Biochemist: Which surface of our target, the two-component response regulator RegA, does the minibinder cover?

The target sequence: MKTCLLIDDDALYLSALKRSLERRGYRVETAMTSVEAIAAATAHAPDFALVDLKLAEDSGLDLVGPLREAHAATRIVLVTGYASVATAVEAIKRGADHYLAKPTTVDAILRAIGEKEGAEPEPEDTMTPLSRLEWEHIQQAMIDSQGNISAAARLLGMHRRSLQRKLAKKPGRERRSPDELD

The starting binder: HSDEEIVERVYEFMEENFKNIEEQFERIEKNGGSEEDREEVEAYFRQMISFFSEFLRYVKELESQ

Structure prediction before any mutation:
């Protein structure tokens, strides 16, 4: 039986996630504070820990190290209602395995840790500078439409489904080149 | 962690989140959903679009170093 640890100061959210994970066969431990979280991780060696970045008295980022020390194999998944590149970068540097924005679902959590059936990695290609400019154009259209995909697709002159697929694919890693003509 | 490794990992995080959003939109289209369900997914999407904009700036800043 797989065990997970849910760390969040929102008791209602914890209760809902716990019920859903129990339906999927997990033994679920919960913690609302850093002290409880470290104690539970030490006692139960969970297969994964879901860590909210904002705790009432502490930061979830500060838990990544202690959780790793308690059990090195625990998959550490950070969640936040205020996703930012700065906190994502910090999460990586501290050794988190995954970073998800709220609201999230149990299916999303399980996919991130590799437990959901049917998840397939997409082939990865290096994007050209033109491809990167396309992503910037798409991003601006989504902002201008306030997140309405149908409106953004109309702004971009493409079908809604095509836009959804592009948004699900990662922009290629752009080659750093001294040649400005690329 | 090198800058290249960090950029790759942040992109992977973004990809996971956009896949989740796509699935949630598809579920609402197929099964129906309340106005609150749609608003929640749209808010998640807007958060991730803002993240994407920030990520592009982050990469540009690294390129200028």
């Amino acid at each position: 039986m797989k065990t997970c640890l849910l760390i969040d100061d929102d008791a209602l959210y914890l209760s809902a996630l716990k019920r859903s994970l129990e339906r999927r066969g997990y033994r679920v431990e919960t913690a609302m504070t850093s002290v409880e979280a470290i104690a539970a991780a030490t006692a139960h060696a969970p297969d994964f820990a879901l860590v909210d970045l904002k705790l009432a008295e502490d930061s979830g980022l500060d838990l990544v190290g202690p959780l790793r020390e308690a059990h090195a194999a625990t998959r550490i998944v950070l969640v936040t209602g205020y996703a930012s590149v700065a906190t994502a970068v910090e999460a990586i540097k501290r050794g988190a395995d995954h970073y998800l924005a709220k609201p999230t679902t149990v299916d999303a959590i399980l996919r991130a840790i590799g437990e959901k059936e049917g998840a397939e990695p997409e082939p990865e290609d290096t994007m050209t500078p033109l491809s990167r400019l396309e992503w910037e154009h798409i991003q601006q259209a989504m902002i201008d439409s306030q997140g309405n995909i149908s409106a953004a697709a109309r702004l971009l002159g493409m079908h809604r489904r095509s836009l959804q697929r592009k948004l699900a694919k990662k922009p290629g890693r752009e080659r750093r080149s001294p040649d400005e003509l690329d | 962690h090198s800058d290249e490794e960090i950029v790759e990992r942040v992109y992977e995080f973004m990809e996971e989140n956009f896949k989740n959003i796509e699935e949630q939109f598809e579920r609402i289209e197929k099964n129906g959903g309340s106005e609150e369900d749609r608003e929640e997914v749209e808010a998640y999407f807007r958060q991730m679009i803002s993240f994407f904009s920030e990520f592009l700036r982050y990469v540009k800043e690294l390129e200028s170093q």

Structural biologist: Its two helices lie mainly over the target's Ala83–Pro103 stretch, a largely nonpolar helix with neighboring loops and a strand. All structures and binding effects here come from computation, not measurement.

Biochemist: What about a variant with tyrosine in place of binder Glu8, aspartate for Glu15, arginine for Lys60 and glutamate for Leu62?

Structural biologist: Predicted affinity is lower. The binder shifts, Tyr8 reaching target Pro123 and Met127, and Asp15 trading a nearby like charge for a salt bridge with target Arg160. These gains don't explain the decline.

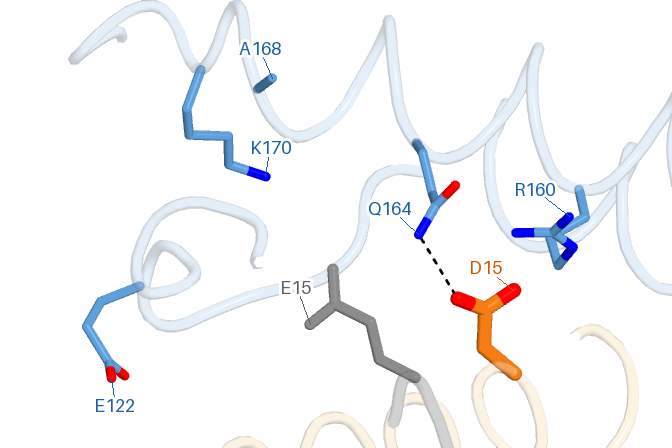
Aspartate in place of Glu15 near target Glu122 and Arg160, with the old side chain gray, the new orange and target residues blue. Dashes in these pictures mark polar contacts in a single prediction; only those that persist from model to model count as bonds in the text.

Biochemist: And arginine in place of Glu8, isoleucine for Phe13, glutamate for Lys19 and tyrosine for Phe52?

Structural biologist: The predicted effect is positive, making this the working design. In the first helix, Ile13 keeps nonpolar contact with target Ile92 and Tyr99, Glu19 meets target Pro129, and Arg8 stays free. As the pose moves, the second helix's Tyr52 lies along target Leu130, Leu133, Glu134 and His137, a mixed surface that may suit a polar ring. No substitution earns individual credit.

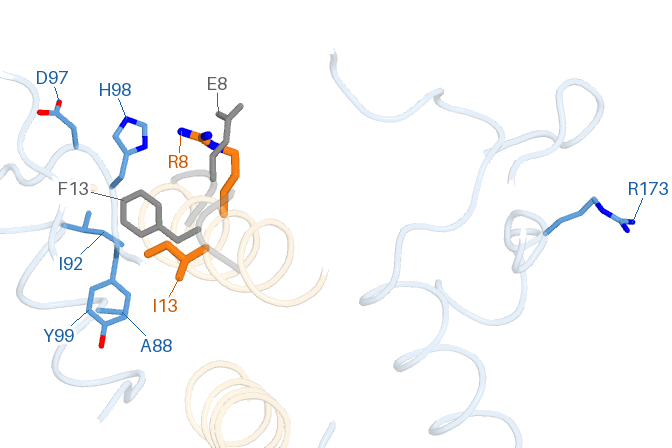
Isoleucine in place of Phe13 and arginine for Glu8, with target Ile92 and Tyr99.

Biochemist: Aspartate in place of Glu16, methionine for Gln24, tryptophan for Phe51 and leucine for Phe55?

Structural biologist: Predicted affinity is much lower. Position 16 loses its salt bridge to target Arg111, and 24 its hydrogen bond to target Pro103's backbone. Trp51, perhaps too bulky, leaves target Val85 and Ala88, while Leu55 still only grazes Val85.

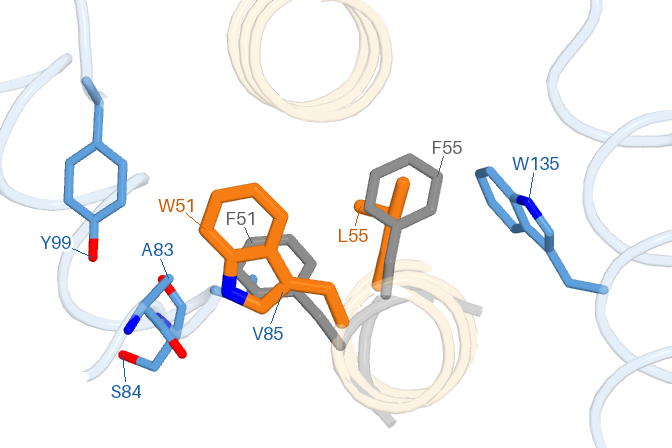
Tryptophan in place of Phe51 and leucine for Phe55, with target Ala83, Val85 and Tyr99.

Biochemist: Histidine in place of Gln47, methionine for Ile49, isoleucine for Phe51 and tyrosine for Glu54?

Structural biologist: That is predicted to be very harmful, and no reliable complex emerges. In the working design, Gln47 and Glu54 hydrogen-bond to the target's backbone on either side of Phe51, so one second-helix patch takes several changes at once.

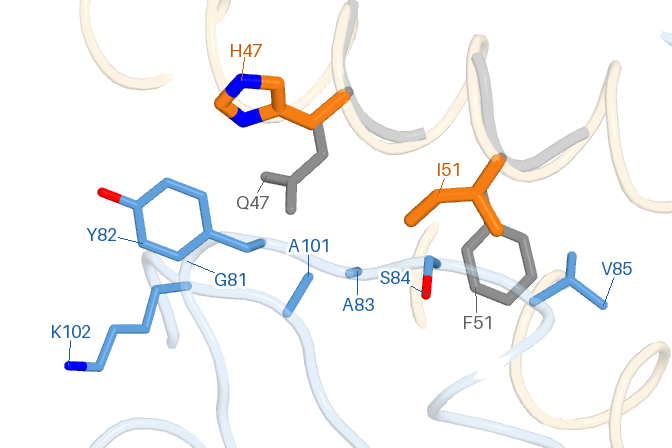
Isoleucine in place of Phe51 and histidine for Gln47, overlaid near target Ala83 and Val85.

Biochemist: Aspartate in place of His1, serine for Gln47, arginine for Phe51 and tyrosine for Glu54?

Structural biologist: The predicted effect is strongly negative, again without a trustworthy pose. Arginine would bring charge to the small, mostly nonpolar target residues beneath Phe51, though that is only one possible cause.

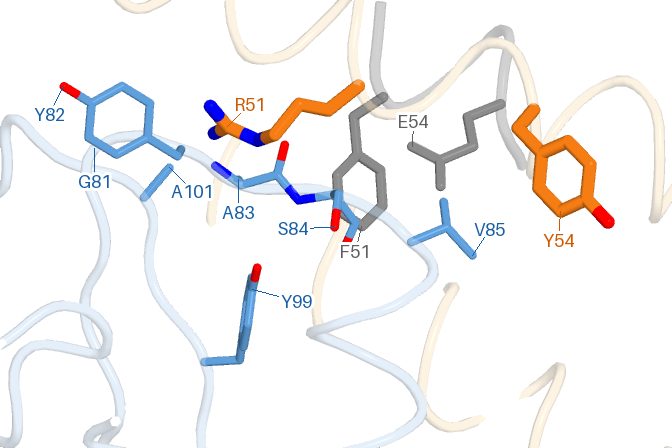
Arginine in place of Phe51 and tyrosine for Glu54, overlaid near target Ser84 and Val85.

Biochemist: Phenylalanine in place of Glu16 and asparagine for Gln47?

Structural biologist: The pair is predicted to be helpful and joins the working design. Phe16 gives up the salt bridge but rests against target Leu100, Arg111 and Ala112, plausibly burying nonpolar surface. The shorter Asn47 keeps the hydrogen bond to target Ala83's backbone, drops the one to Lys102 and touches Tyr82. Either substitution could be responsible.

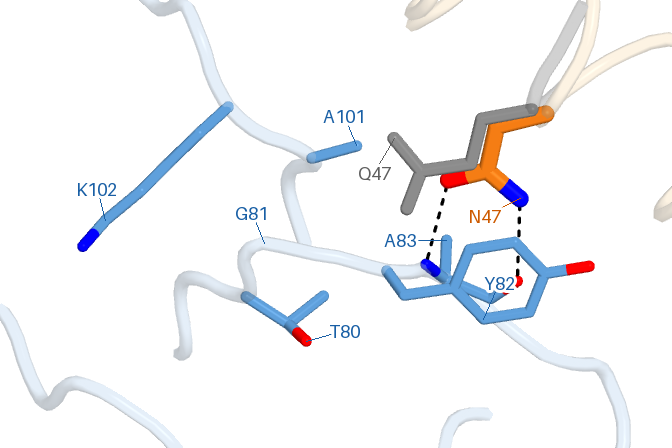
Asparagine in place of Gln47, with target Tyr82, Ala83 and Lys102.

Biochemist: Threonine in place of Lys60 and asparagine for Glu63?

Structural biologist: Predicted affinity is about the same, so neither is kept. Both lose target contact, including Glu63's hydrogen bond to target His159, suggesting this end of the second helix contributes little.

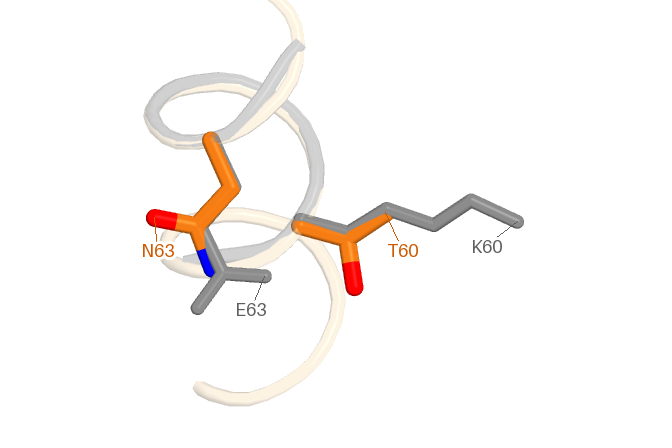
Asparagine in place of Glu63 and threonine for Lys60, with no target residue near enough to draw.

Biochemist: Phenylalanine in place of Gln24 and tryptophan for Asn47?

Structural biologist: Here the predicted effect is negative. Trp47 still bonds to target Ala83's backbone, but Phe24 leaves target Pro103 and Thr105. Its ring cannot replace glutamine's hydrogen bond, which may matter.

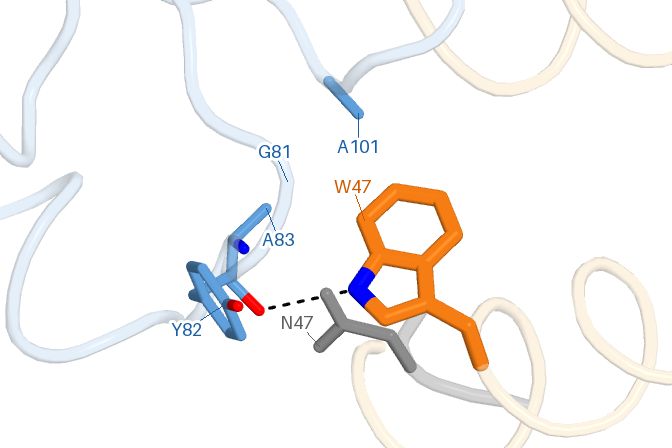
Tryptophan in place of Asn47, with target Ala83 and Ala101.

Biochemist: Threonine in place of Glu19 and arginine for Glu22?

Structural biologist: They are predicted to be harmless, without any gain. Contact with target Pro129 and Glu22's salt bridge to target Arg132 disappear, while Arg22 meets target Lys170 in a shifted pose. The old contacts look dispensable.

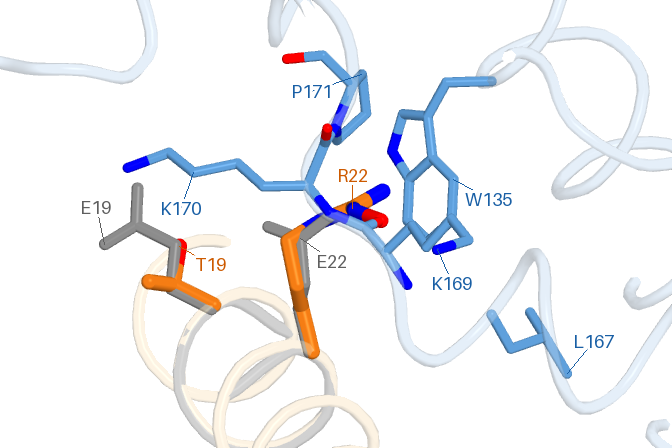
Arginine in place of Glu22 and threonine for Glu19, with target Lys170.

Biochemist: Arginine in place of Ile6, valine for Ile13, methionine for Glu22 and leucine for Tyr52?

Structural biologist: Predicted affinity drops. Arg6 puts positive charge beside target Lys93, and the smaller Val13 loses target Ile92. With the pose altered, Met22 finds target Leu167, and Leu52 lacks tyrosine's hydrogen bond to target His137. The causes can't be separated.

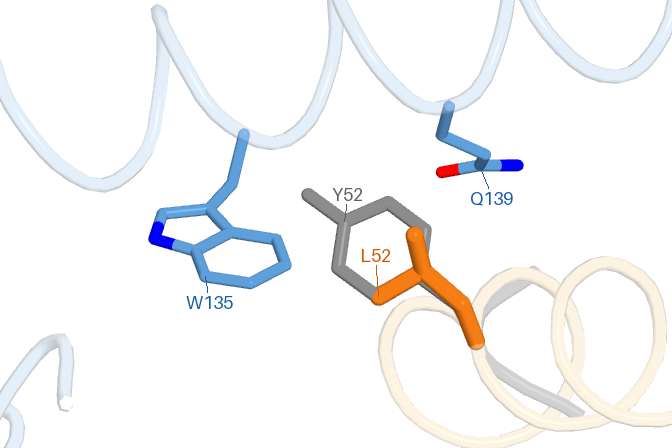
Leucine in place of Tyr52, with target Trp135 and Gln139.

Biochemist: Leucine in place of Glu22 and aspartate for Glu23?

Structural biologist: The predicted effect is neutral, and the working design stands. Leu22 makes no lasting contact, while Asp23 preserves the salt bridge to target Arg111 despite a shift, so either acid seems to serve.

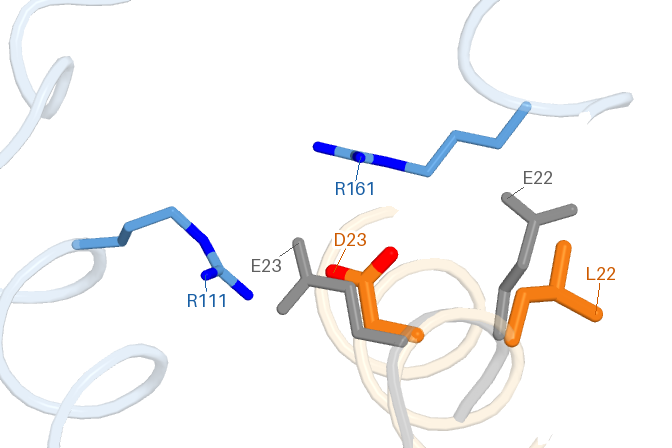
Leucine in place of Glu22 and aspartate for Glu23, with target Arg111 and Arg161.

Biochemist: Methionine in place of Val10, arginine for Glu12, lysine for Ile13 and glutamine for Glu22?

Structural biologist: Predicted affinity falls sharply, and the binder's placement is uncertain. Lysine would put charge where Ile13 meets target Ile92 and Tyr99. That seems a likelier culprit than position 12, which had no stable contact, or the tolerant 22.

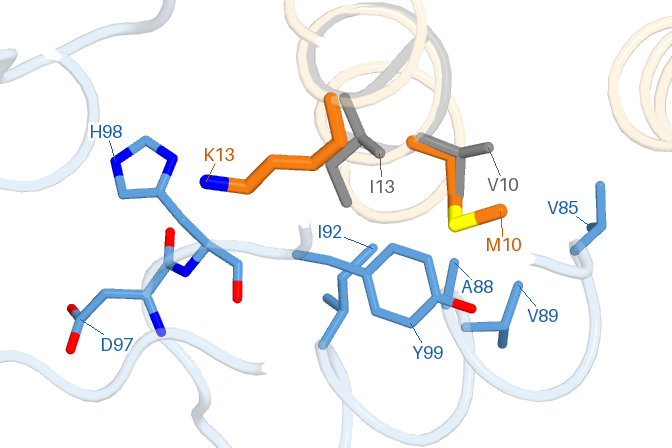
Lysine in place of Ile13 and methionine for Val10, overlaid near target Ile92 and Tyr99.

Biochemist: Tryptophan in place of Asn17 and tyrosine for Gln24?

Structural biologist: These are predicted to be very harmful. Asn17 hydrogen-bonds to the target strand's backbone at Tyr99 and Ala101, whereas Trp17 keeps only the first bond. Tyr24 loses the bond to target Pro103, and the binder moves. Large rings probably fit poorly where amides read the backbone.

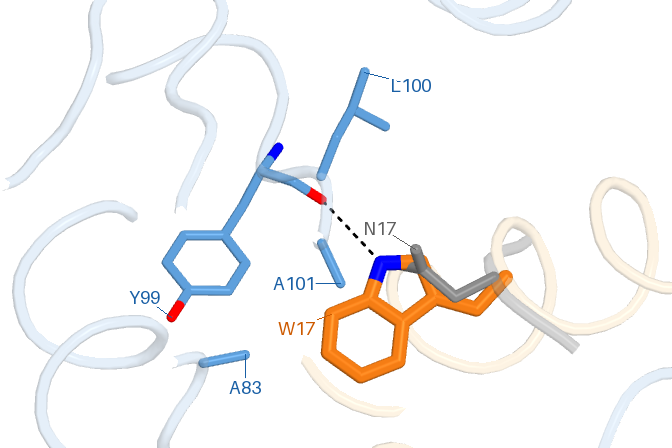
Tryptophan in place of Asn17, with target Tyr99 and Ala101.

Biochemist: Phenylalanine in place of Val10, lysine for Glu19, tyrosine for Phe51 and leucine for Phe55?

Structural biologist: The predicted effect is heavily negative, with no dependable pose to inspect. Phe10 might crowd target Val89 and Ile92, which valine only brushes, or Tyr51 might bury an unpaired hydroxyl.

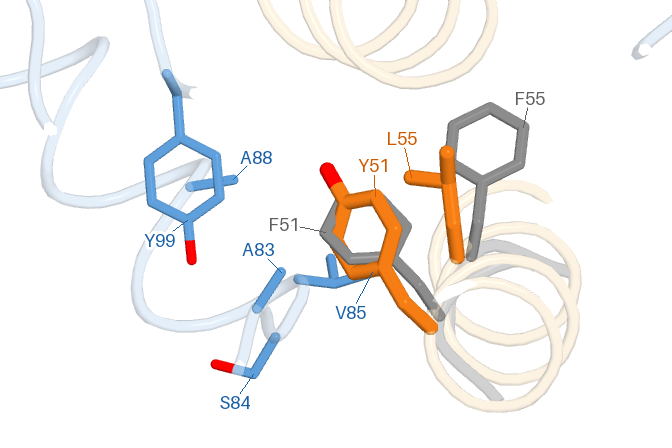
Tyrosine in place of Phe51 and leucine for Phe55, overlaid near target Val85 and Ala88.

Biochemist: Glutamine in place of His1, leucine for Asn17, serine for Asn47 and leucine for Ile49?

Structural biologist: Predicted affinity is lower. Gln1 keeps its bond to target Ile92, and position 49 moves from target Leu133 to His137. Leu17 touches the strand without hydrogen bonding, and Ser47 loses contact, so missing backbone bonds are a plausible cost.

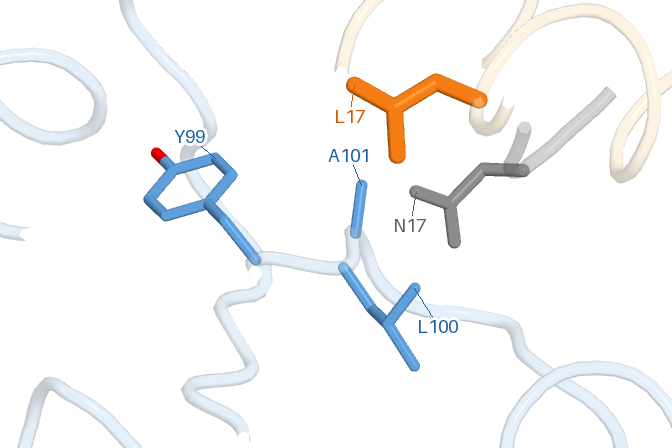
Leucine in place of Asn17, with target Tyr99, Leu100 and Ala101.

Biochemist: Phenylalanine in place of Met48 and methionine for Glu54?

Structural biologist: Together they are predicted to be severely harmful. Met54 still touches target Ser84 and Val85 but cannot accept Val85's backbone hydrogen bond as the carboxylate does. Phe48 makes no lasting target contact, though its bulk could contribute to the shifted pose.

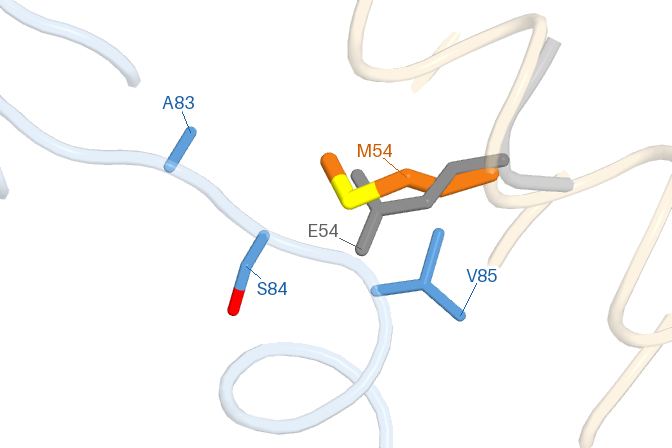
Methionine in place of Glu54, with target Ser84 and Val85.

Biochemist: Aspartate in place of Glu22 and methionine for Glu63?

Structural biologist: Predicted affinity is essentially unchanged. Asp22 keeps target Pro129 but loses the Arg132 salt bridge, and Met63 trades target His159 for Gly157 and Met158. Both polar contacts again appear optional.

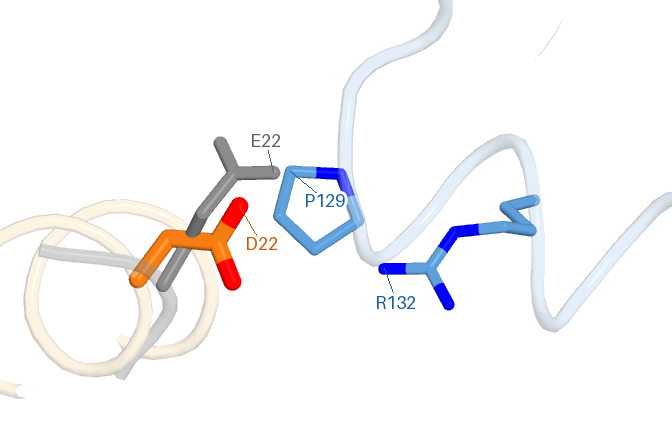
Aspartate in place of Glu22, with target Pro129 and Arg132.

Biochemist: Which design comes out best?

Structural biologist: The working design carrying Arg8, Ile13, Phe16, Glu19, Asn47 and Tyr52. Its modelled interface is confident, and its predicted affinity is much higher than at the start.

Its sequence: HSDEEIVRRVYEIMEFNFENIEEQFERIEKNGGSEEDREEVEAYFRNMISFYSEFLRYVKELESQ

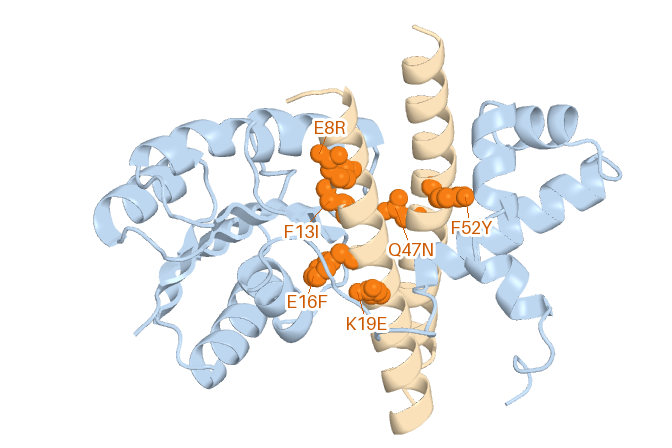
The final complex, with the target pale blue, the binder pale orange and side chains differing from the start as orange spheres.

Biochemist: So what does this target want?

Structural biologist: With substitutions always grouped, these are inferences. The predictions favor nonpolar binder side chains on the target's nonpolar patches: Ile13 against Ile92 and Tyr99, Phe16 against Leu100 and Ala112, and Phe51 over Ala83 to Ala88. Tyr52 suits the mixed surface around target His137. They also favor hydrogen bonds to exposed target backbone, from binder amides at 17, 24 and 47 and a carboxylate at 54, plus an acid at 23 facing target Arg111. Binder positions 19, 22, 60 and 63 look tolerant. Avoid charge at 6 or 13, replacing Phe51, and swapping the backbone-bonding residues for bulky or greasy ones.